Mutations in a minibinder directed at a halobacterial acyl-CoA thioester hydrolase

The target was an acyl-CoA thioester hydrolase from Halobacteria, possibly a single domain of the protein. Its binding site comprised an exposed β-strand edge, a neighbouring helix and the surrounding loops.

Target sequence: MSTYVTEIPVRFRDIDAMGHVNNAVYATYLEQARTAYVRDVLGADLSSIPTVLASLSLEFRRPVLLEDGSVTVEIDVPELGESSVPMTYEIRAEDGVVAEAESVQVAVDDEGSSRPISEDHRTAIESYHGL

Starting sequence of the 93-residue minibinder: GSPVREAELRDDNVVFSLEIEPDDDGPGPWSRMKIVVRPKDPGEVNKDTQNLILELLESAASLLDELAARGVTDPEEILEAFRELASEIMERR

The predicted pose of the binder on its target:
């Protein structure tokens, strides 16, 4: 099973008055990581794939500081549904795991109704994660 | 381990919760805090559902930032603030 890993820079604008990355920014890191995943694993832009986010959880463990420079986000896909792509995330800084998350994306048609994941995308995801 | 404390709010569309697990060995009094947003009905997902999920999660995360800046560390105060936020957002929609 391969884990997808991408690096995201910590930006000065992400930092609150206490010197920590705002908790709300962690959700942005997840979205940036998904965008990179779709580009690198599916060869596509995330905005061009009709999906909707059906659920999201985010667990905070440790603060991220400007001095960390960047975080890495690790994405796994533990299984695929007919229309759904569950993802798990770890956000890591130098000192270890700073947050964990889970999401479910659902493939949809032009009317927003669920539809099966395309065979090309299913094959790419399964091949990447050894499913 | 220490008991998980939770606040949860439901409406016609979503279940929105904050869980706090005390971590006596961790770096702070609430080092494990988890925000969960899921649809009440898994079969009804669309862009409006996605926008609500993102709004709820980002708003809860911002609330945690605000409480930390004010020095609020008591889990019960945090959970009560979460309930107030969740009620306000769900009433607006």
């Amino acid at each position: 099973m391969s884990t997808y890993v991408t690096e995201i820079p910590v930006r000065f604008r992400d930092i609150d008055a206490m010197g920590h990355v705002n908790n709300a920014v962690y959700a942005t890191y997840l979205e940036q990581a998904r965008t990179a995943y779709v580009r690198d694993v599916l060869g596509a832009d995330l905005s061009s794939i009709p999906t909707v986010l059906a659920s999201l959880s985010l667990e905070f463990r440790r603060p991220v500081l400007l001095e960390d420079g960047s975080v890495t986000v690790e994405i796994d896909v533990p299984e695929l549904g007919e229309s759904s792509v569950p993802m798990t995330y770890e956000i890591r800084a130098e000192d270890g795991v700073v947050a964990e998350a889970e999401s479910v994306q659902v493939a949809v048609d032009d009317e927003g109704s669920s539809r099966p994941i395309s065979e090309d995308h299913r094959t790419a995801i399964e091949s990447y994660h050894g499913l | 381990g220490s008991p998980v404390r939770e606040a949860e709010l439901r409406d016609d569309n979503v279940v929105f919760s904050l869980e706090i697990e005390p971590d006596d060995d961790g770096p702070g009094p609430w080092s494990r805090m988890k925000i969960v947003v899921r649809p009440k009905d898994p079969g009804e997902v669309n862009k409006d559902t996605q926008n609500l999920i993102l709004e709820l999660l980002e708003s809860a995360a911002s609330l945690l930032d605000e409480l930390a800046a004010r020095g609020v560390t008591d889990p019960e105060e945090i959970l009560e603030a979460f309930r107030e936020l969740a009620s306000e957002i769900m009433e607006r929609r």

All structures and outcomes reported here were computed, and they remain plausible predictions that no experiment has checked.

In the starting model, the binder's third strand paired with the target's strand edge from Leu56 to Phe60. The binder's first helix lay alongside, reaching from target Val52 and Leu53 at one end to target Asn22 and Asn23 at the other. Each candidate was made by mutating the best binder so far, called the reference, and was compared with it.

1. E44Q altered a binder loop glutamate that had no stable contact with the target. The modelled interface was essentially unchanged, and the starting design remained the reference. The glutamine made no lasting contact either, which probably explained why removing the charge mattered so little.

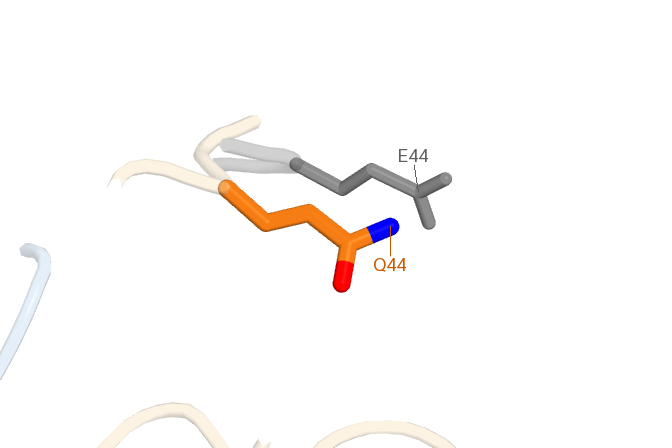
The E44Q site, with the old side chain in gray and the new one in orange; target residues, otherwise blue, are too distant to appear. Here and below, any dashes link polar atoms that lie close in one sampled model; some don't hold up in repeat predictions, and the text doesn't count them.

2. V45M replaced a binder loop valine that rested against target Val52, Ala54 and Val106. The candidate was predicted to bind worse and was set aside. Methionine still reached target Ala54 and Val106 but lost Val52, suggesting that a compact, branched side chain fitted this hydrophobic patch better than a long, flexible one.

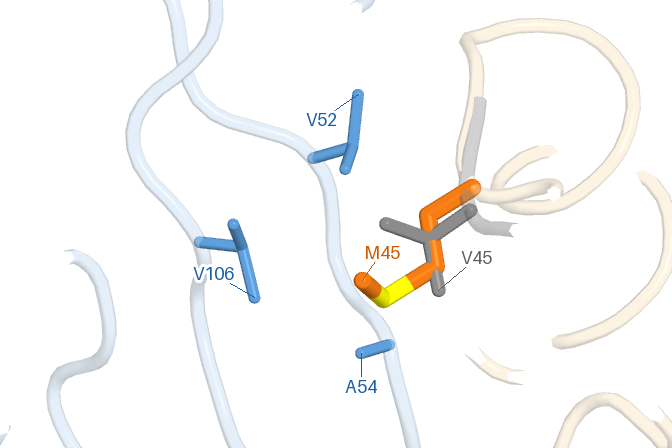
V45M with target Val52, Ala54 and Val106.

3. S31F and Q50M were introduced together. Binder Ser31, in a loop, had no steady partner, whereas Gln50, in the helix, lay against target Val52 and Leu53 and hydrogen-bonded to the Leu53 backbone. The modelled interface deteriorated, and neither mutation was kept. The phenylalanine only grazed target Phe60, and the methionine preserved the packing without the hydrogen bond. Loss of that bond was a plausible cause, although the mutations were not tested separately.

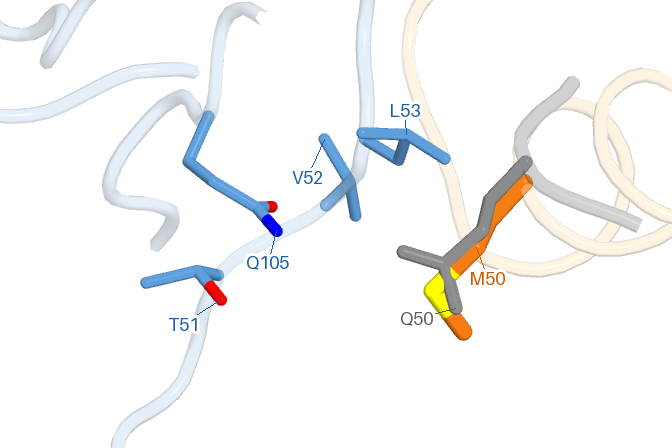
Q50M with target Thr51, Val52, Leu53 and Gln105.

4. D65S changed a binder helix aspartate that touched target Asn22 and Asn23, hydrogen-bonded to the backbone and side chain of Asn23, and sat near the like charge of target Asp16. The modelled interface improved, and this candidate became the reference. Serine kept the packing and the bond to the backbone, while binder Ala61 gained contact with target Phe60 and binder Ala69 with target Met18. A smaller, neutral residue probably relieved the repulsion and let the helix settle against the target.

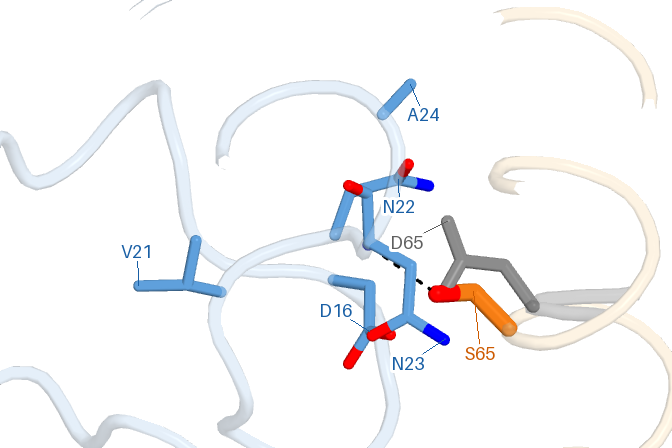
D65S with target Asp16, Asn22 and Asn23 and their neighbours.

5. M33H and V37F both fell in the binder's pairing strand, where Met33 and Val37 formed backbone hydrogen bonds with target Phe60 and Leu56, respectively. Predicted binding was far worse, and the reference stood. The backbone bonds survived, and the histidine added packing against target Phe60 and a hydrogen bond to target Asn23. However, binder Ala61 and Leu64 lost contact with target Phe60, as did binder Arg32 with target Arg61. One or both rings may have crowded the helix away from the target.

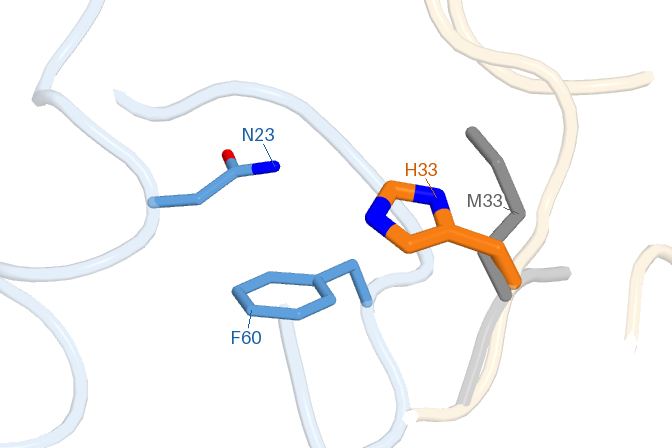
M33H with target Asn23 and Phe60.

6. M33P and L64K changed binder residues that both met target Phe60, Met33 through backbone pairing and Leu64 through packing from the helix. The modelled interface deteriorated severely, and the pair was discarded. The binder could no longer be placed reliably, so no new contacts could be assigned. Proline lacks the amide hydrogen used in strand pairing, and lysine would bring a charge to a hydrophobic contact; either could have been responsible.

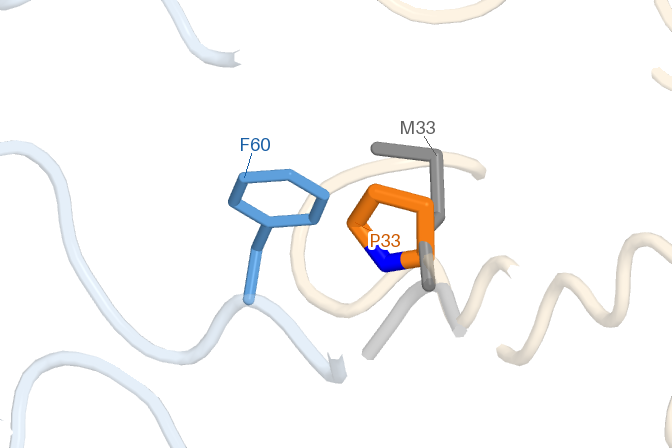
M33P with target Phe60.

7. E58K and L64M lay in the binder helix, where Glu58 was close to the like-charged target Glu31 and Leu64 touched target Phe60. The candidate was predicted to bind about as well as the reference and was not adopted. The lysine formed a salt bridge with target Glu31 and touched Ala27, while the methionine left target Phe60 and only brushed Asn23. Among other shifts, binder Arg32 gained a salt bridge with target Glu59, and binder Ser65 lost its packing against target Asn23. Gains and losses may have cancelled.

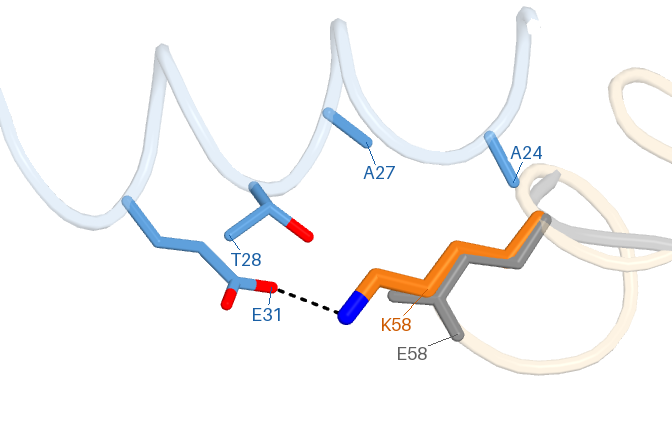
E58K with target Ala24, Ala27, Thr28 and Glu31.

8. V36T and V37A altered adjacent binder strand residues: Val36 lay against target Ser57, and Val37 paired with the backbone of target Leu56. This candidate was predicted to bind better and became the reference, carrying both mutations forward with D65S. The local contacts persisted. Elsewhere, binder Asp25 gained a backbone hydrogen bond with target Arg62, and binder Arg32 a salt bridge with target Glu59, although binder Ile53 and Leu57 lost some packing. Threonine may have suited its polar neighbour, or the smaller alanine may have let the binder shift, but neither could be credited alone.

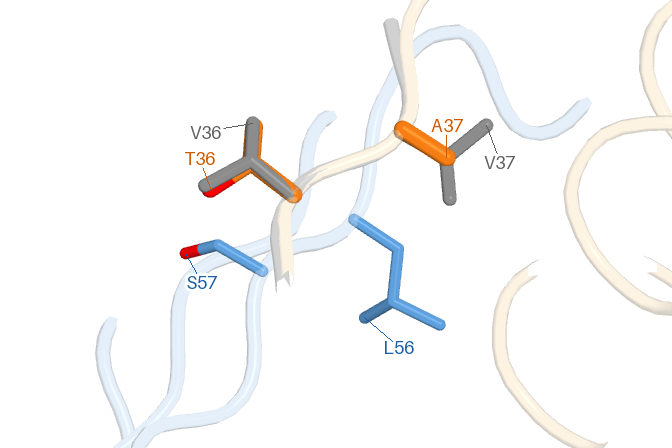
V36T and V37A with target Leu56 and Ser57.

9. L54R replaced a binder helix leucine that leaned on target Leu53. The modelled interface deteriorated, so leucine was retained. Arginine formed a salt bridge with target Glu31 in place of the hydrophobic contact. Binder Trp30 also reached target Pro63, while binder Asp25 lost its bond to target Arg62. The new charge pair apparently did not compensate for the lost interactions.

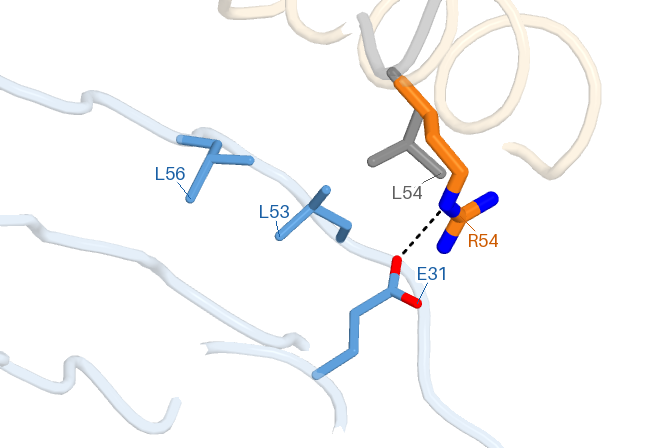
L54R with target Glu31, Leu53 and Leu56.

10. K34R exchanged a binder strand lysine that lay against target Glu59. Predicted binding stayed about the same, and the reference was kept. Arginine maintained the contact and added a salt bridge with that glutamate, and binder Thr36 gained a hydrogen bond to target Ser57. Such polar bonds compete with water, which may explain why they brought no clear benefit.

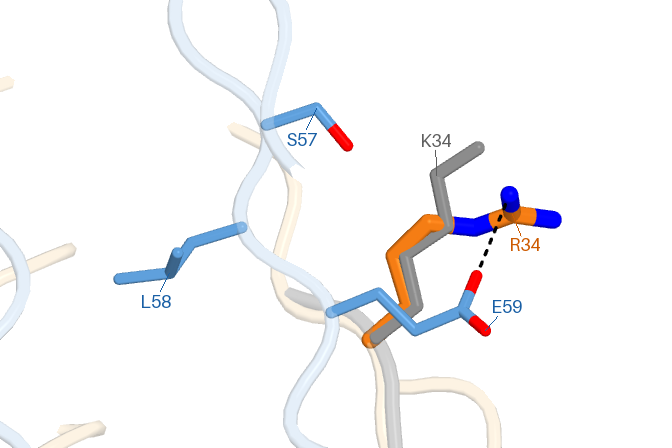
K34R with target Ser57, Leu58 and Glu59.

11. Q50N shortened the binder glutamine that touched target Val52 and Leu53 and bonded to the Leu53 backbone. The modelled interface neither improved nor deteriorated appreciably, and glutamine stayed. Asparagine reproduced these interactions, and binder Ile53 and Leu57 picked up packing along the target strand. The position seemed to accept either length of side chain when the amide was preserved.

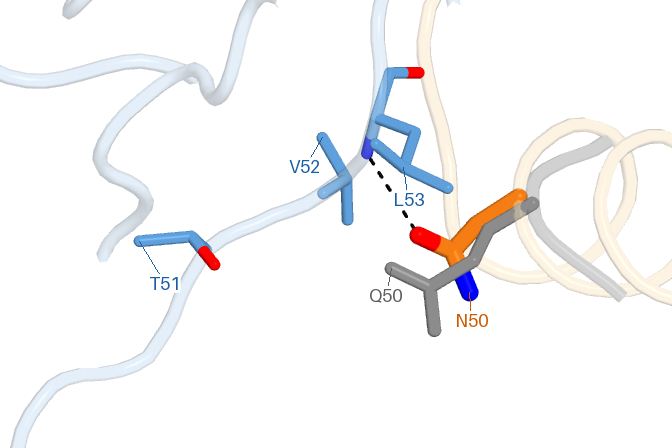
Q50N with target Thr51, Val52 and Leu53.

12. I53M changed a binder helix isoleucine that, in this reference, only skimmed target Leu53, Ala54 and Leu56. The candidate was level with the reference in predicted binding and was not carried forward. Methionine made firmer contact with target Leu53, but this packing appeared to contribute little.

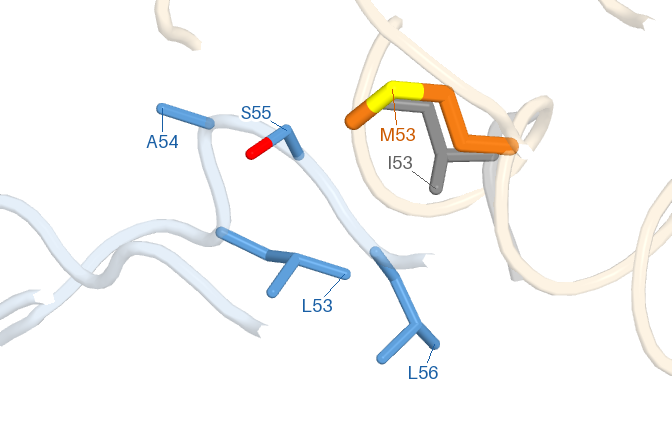
I53M with target Leu53, Ala54, Ser55 and Leu56.

13. S65Y replaced the binder serine that sat against target Asn22 and Asn23 and bonded to the Asn23 backbone. The modelled interface deteriorated sharply, and serine was kept. Tyrosine touched target Asp16, His20 and Asn23 and hydrogen-bonded to Asp16 and His20, but the bond to the backbone disappeared. Binder Ala61 also lost target Ala24, and binder Asp25 and Arg32 lost interactions with target Arg62 and Glu59. The large ring probably displaced the helix, at a cost its own contacts could not repay.

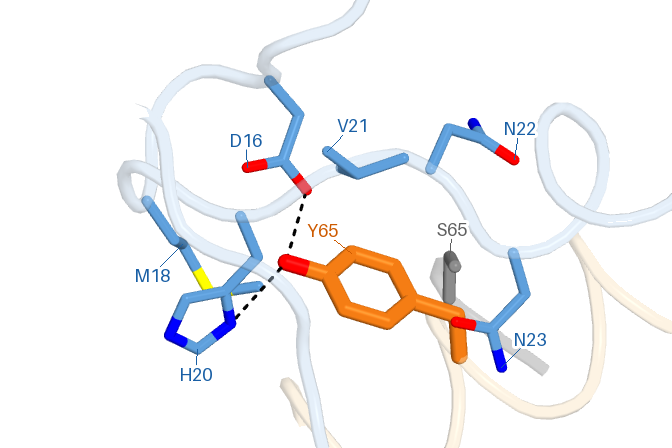
S65Y with target Asp16, His20, Asn22 and Asn23 and their neighbours.

14. K34R was next combined with T49Q. Binder Lys34 touched target Glu59, whereas binder Thr49, in the helix, had no persistent partner. There was no appreciable change in predicted binding, and neither mutation was adopted. The salt bridge to target Glu59 and the bond from binder Thr36 to target Ser57 reappeared, while binder Pro39 lost contact with target Ala54. The glutamine found no steady partner, and comparison with candidate 10 suggested that it had little effect.

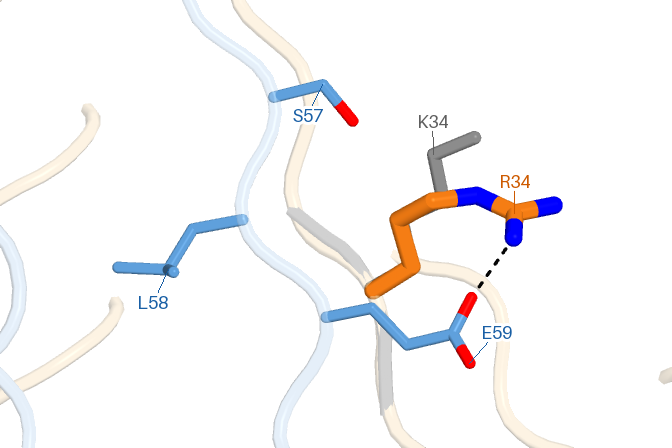
K34R beside target Ser57, Leu58 and Glu59.

15. A61W substituted a binder helix alanine in contact with target Asn23, Ala24 and Phe60. The candidate was predicted to bind far worse and was dropped. Tryptophan reached target Ala24, Ala27, Leu58 and Phe60, but binder Asp25 lost its bond to target Arg62, and binder Val45 lost target Ala54. Losses at such widely separated points suggested that the bulky ring had shifted the whole binder.

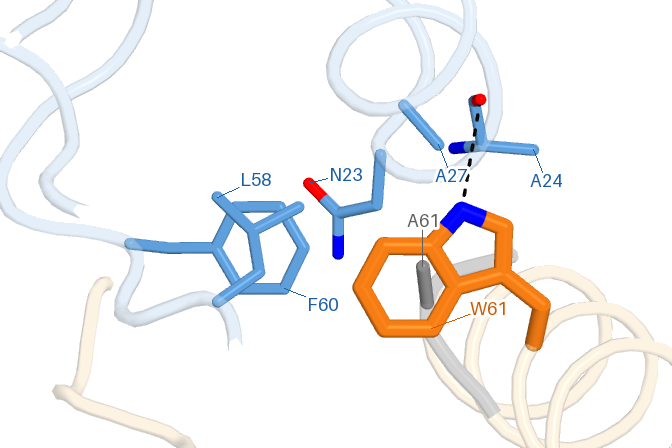
A61W with target Asn23, Ala24, Ala27, Leu58 and Phe60.

16. A37G removed the methyl group from the binder strand residue that paired with target Leu56. The modelled interface held steady, and alanine remained in the reference. Glycine made the same backbone pairing, consistent with a position that contributed mainly through its main chain.

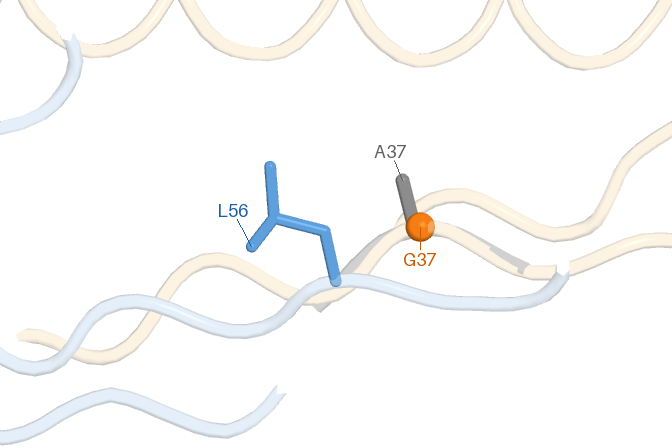
A37G with target Leu56.

17. M33Y was paired with Q50N. Binder Met33 bonded to the backbone of target Phe60, and binder Gln50 engaged target Val52 and Leu53. Predicted binding was worse, leaving the reference in place. Both positions kept their hydrogen bonds, although the asparagine now packed only against target Val52. Binder Leu57 gained contact with target Leu58, but binder Asp25 and Arg32 lost their interactions with target Arg62 and Glu59. Because Q50N alone had been neutral, the tyrosine was the likelier cause, perhaps by disturbing its end of the strand.

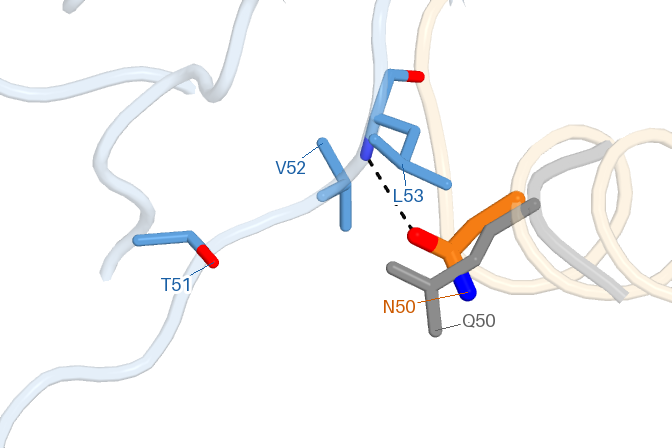
Q50N beside target Thr51, Val52 and Leu53.

18. A61E changed the binder alanine that faced target Asn23, Ala24 and Phe60. The modelled interface deteriorated greatly, and the mutation was rejected. Glutamate kept those contacts and added target Leu58. However, binder Asp25 lost its bond to target Arg62, and binder Arg32 lost both its salt bridge with target Glu59 and its contact with Arg61. As with tryptophan, the space was probably too small, and partly burying a charge may have added to the cost.

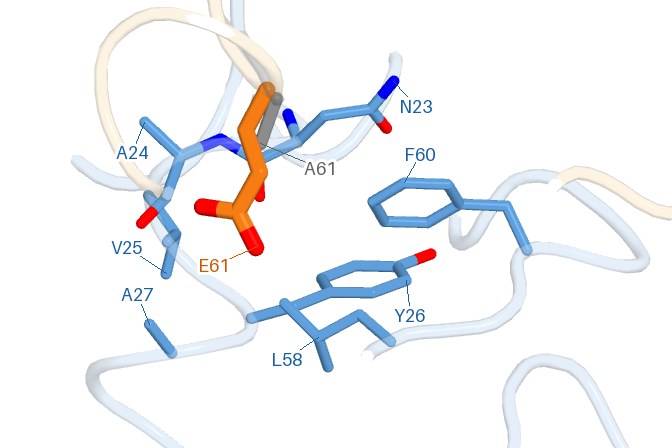
A61E with target Asn23, Ala24, Leu58 and Phe60 and their neighbours.

The best design overall was candidate 8, which carried V36T, V37A and D65S. It was predicted to bind better than the starting design, and its interface was modelled with confidence.

Final sequence: GSPVREAELRDDNVVFSLEIEPDDDGPGPWSRMKITARPKDPGEVNKDTQNLILELLESAASLLSELAARGVTDPEEILEAFRELASEIMERR

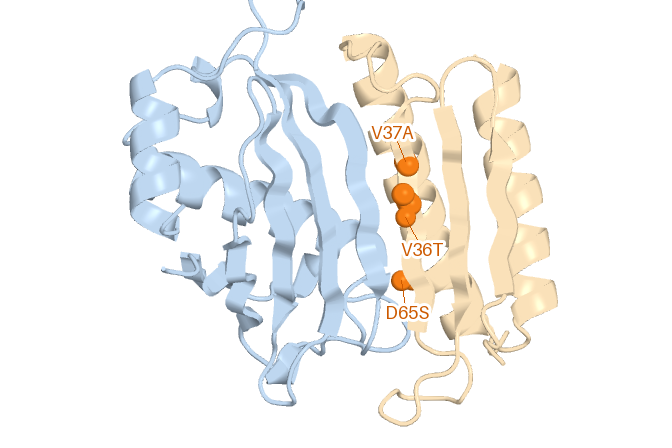
The final complex, with the target in pale blue, the binder in pale orange and the side chains changed by V36T, V37A and D65S as orange spheres.

Taken together, the predictions favored a binder that paired its backbone at positions 33, 35 and 37 with target Phe60, Leu58 and Leu56. Threonine at binder position 36 with alanine at 37 was preferred to the original valines, and glycine was tolerated at 37. Methionine was the safest choice at binder position 33: candidates with histidine, proline or tyrosine there all fared worse, although each carried a second mutation.

Along the binder helix, the predictions favored small, uncharged residues facing target Asn23 and its neighbours, namely alanine at 61 and a serine at 65 that could bond to the target backbone without repelling target Asp16. At the other end of the site, around target Val52 and Leu53, they favored a compact hydrophobic residue at binder position 45, an amide at 50 and leucine at 54. The changes to avoid were bulk at binder positions 61 and 65, negative charge at either, and trading the hydrophobic contact at 54 for a charge pair. Candidates that placed new salt bridges at binder positions 34 or 58 brought no gain in predicted binding, so preserving the close fit of strand and helix appeared to matter more than adding contacts.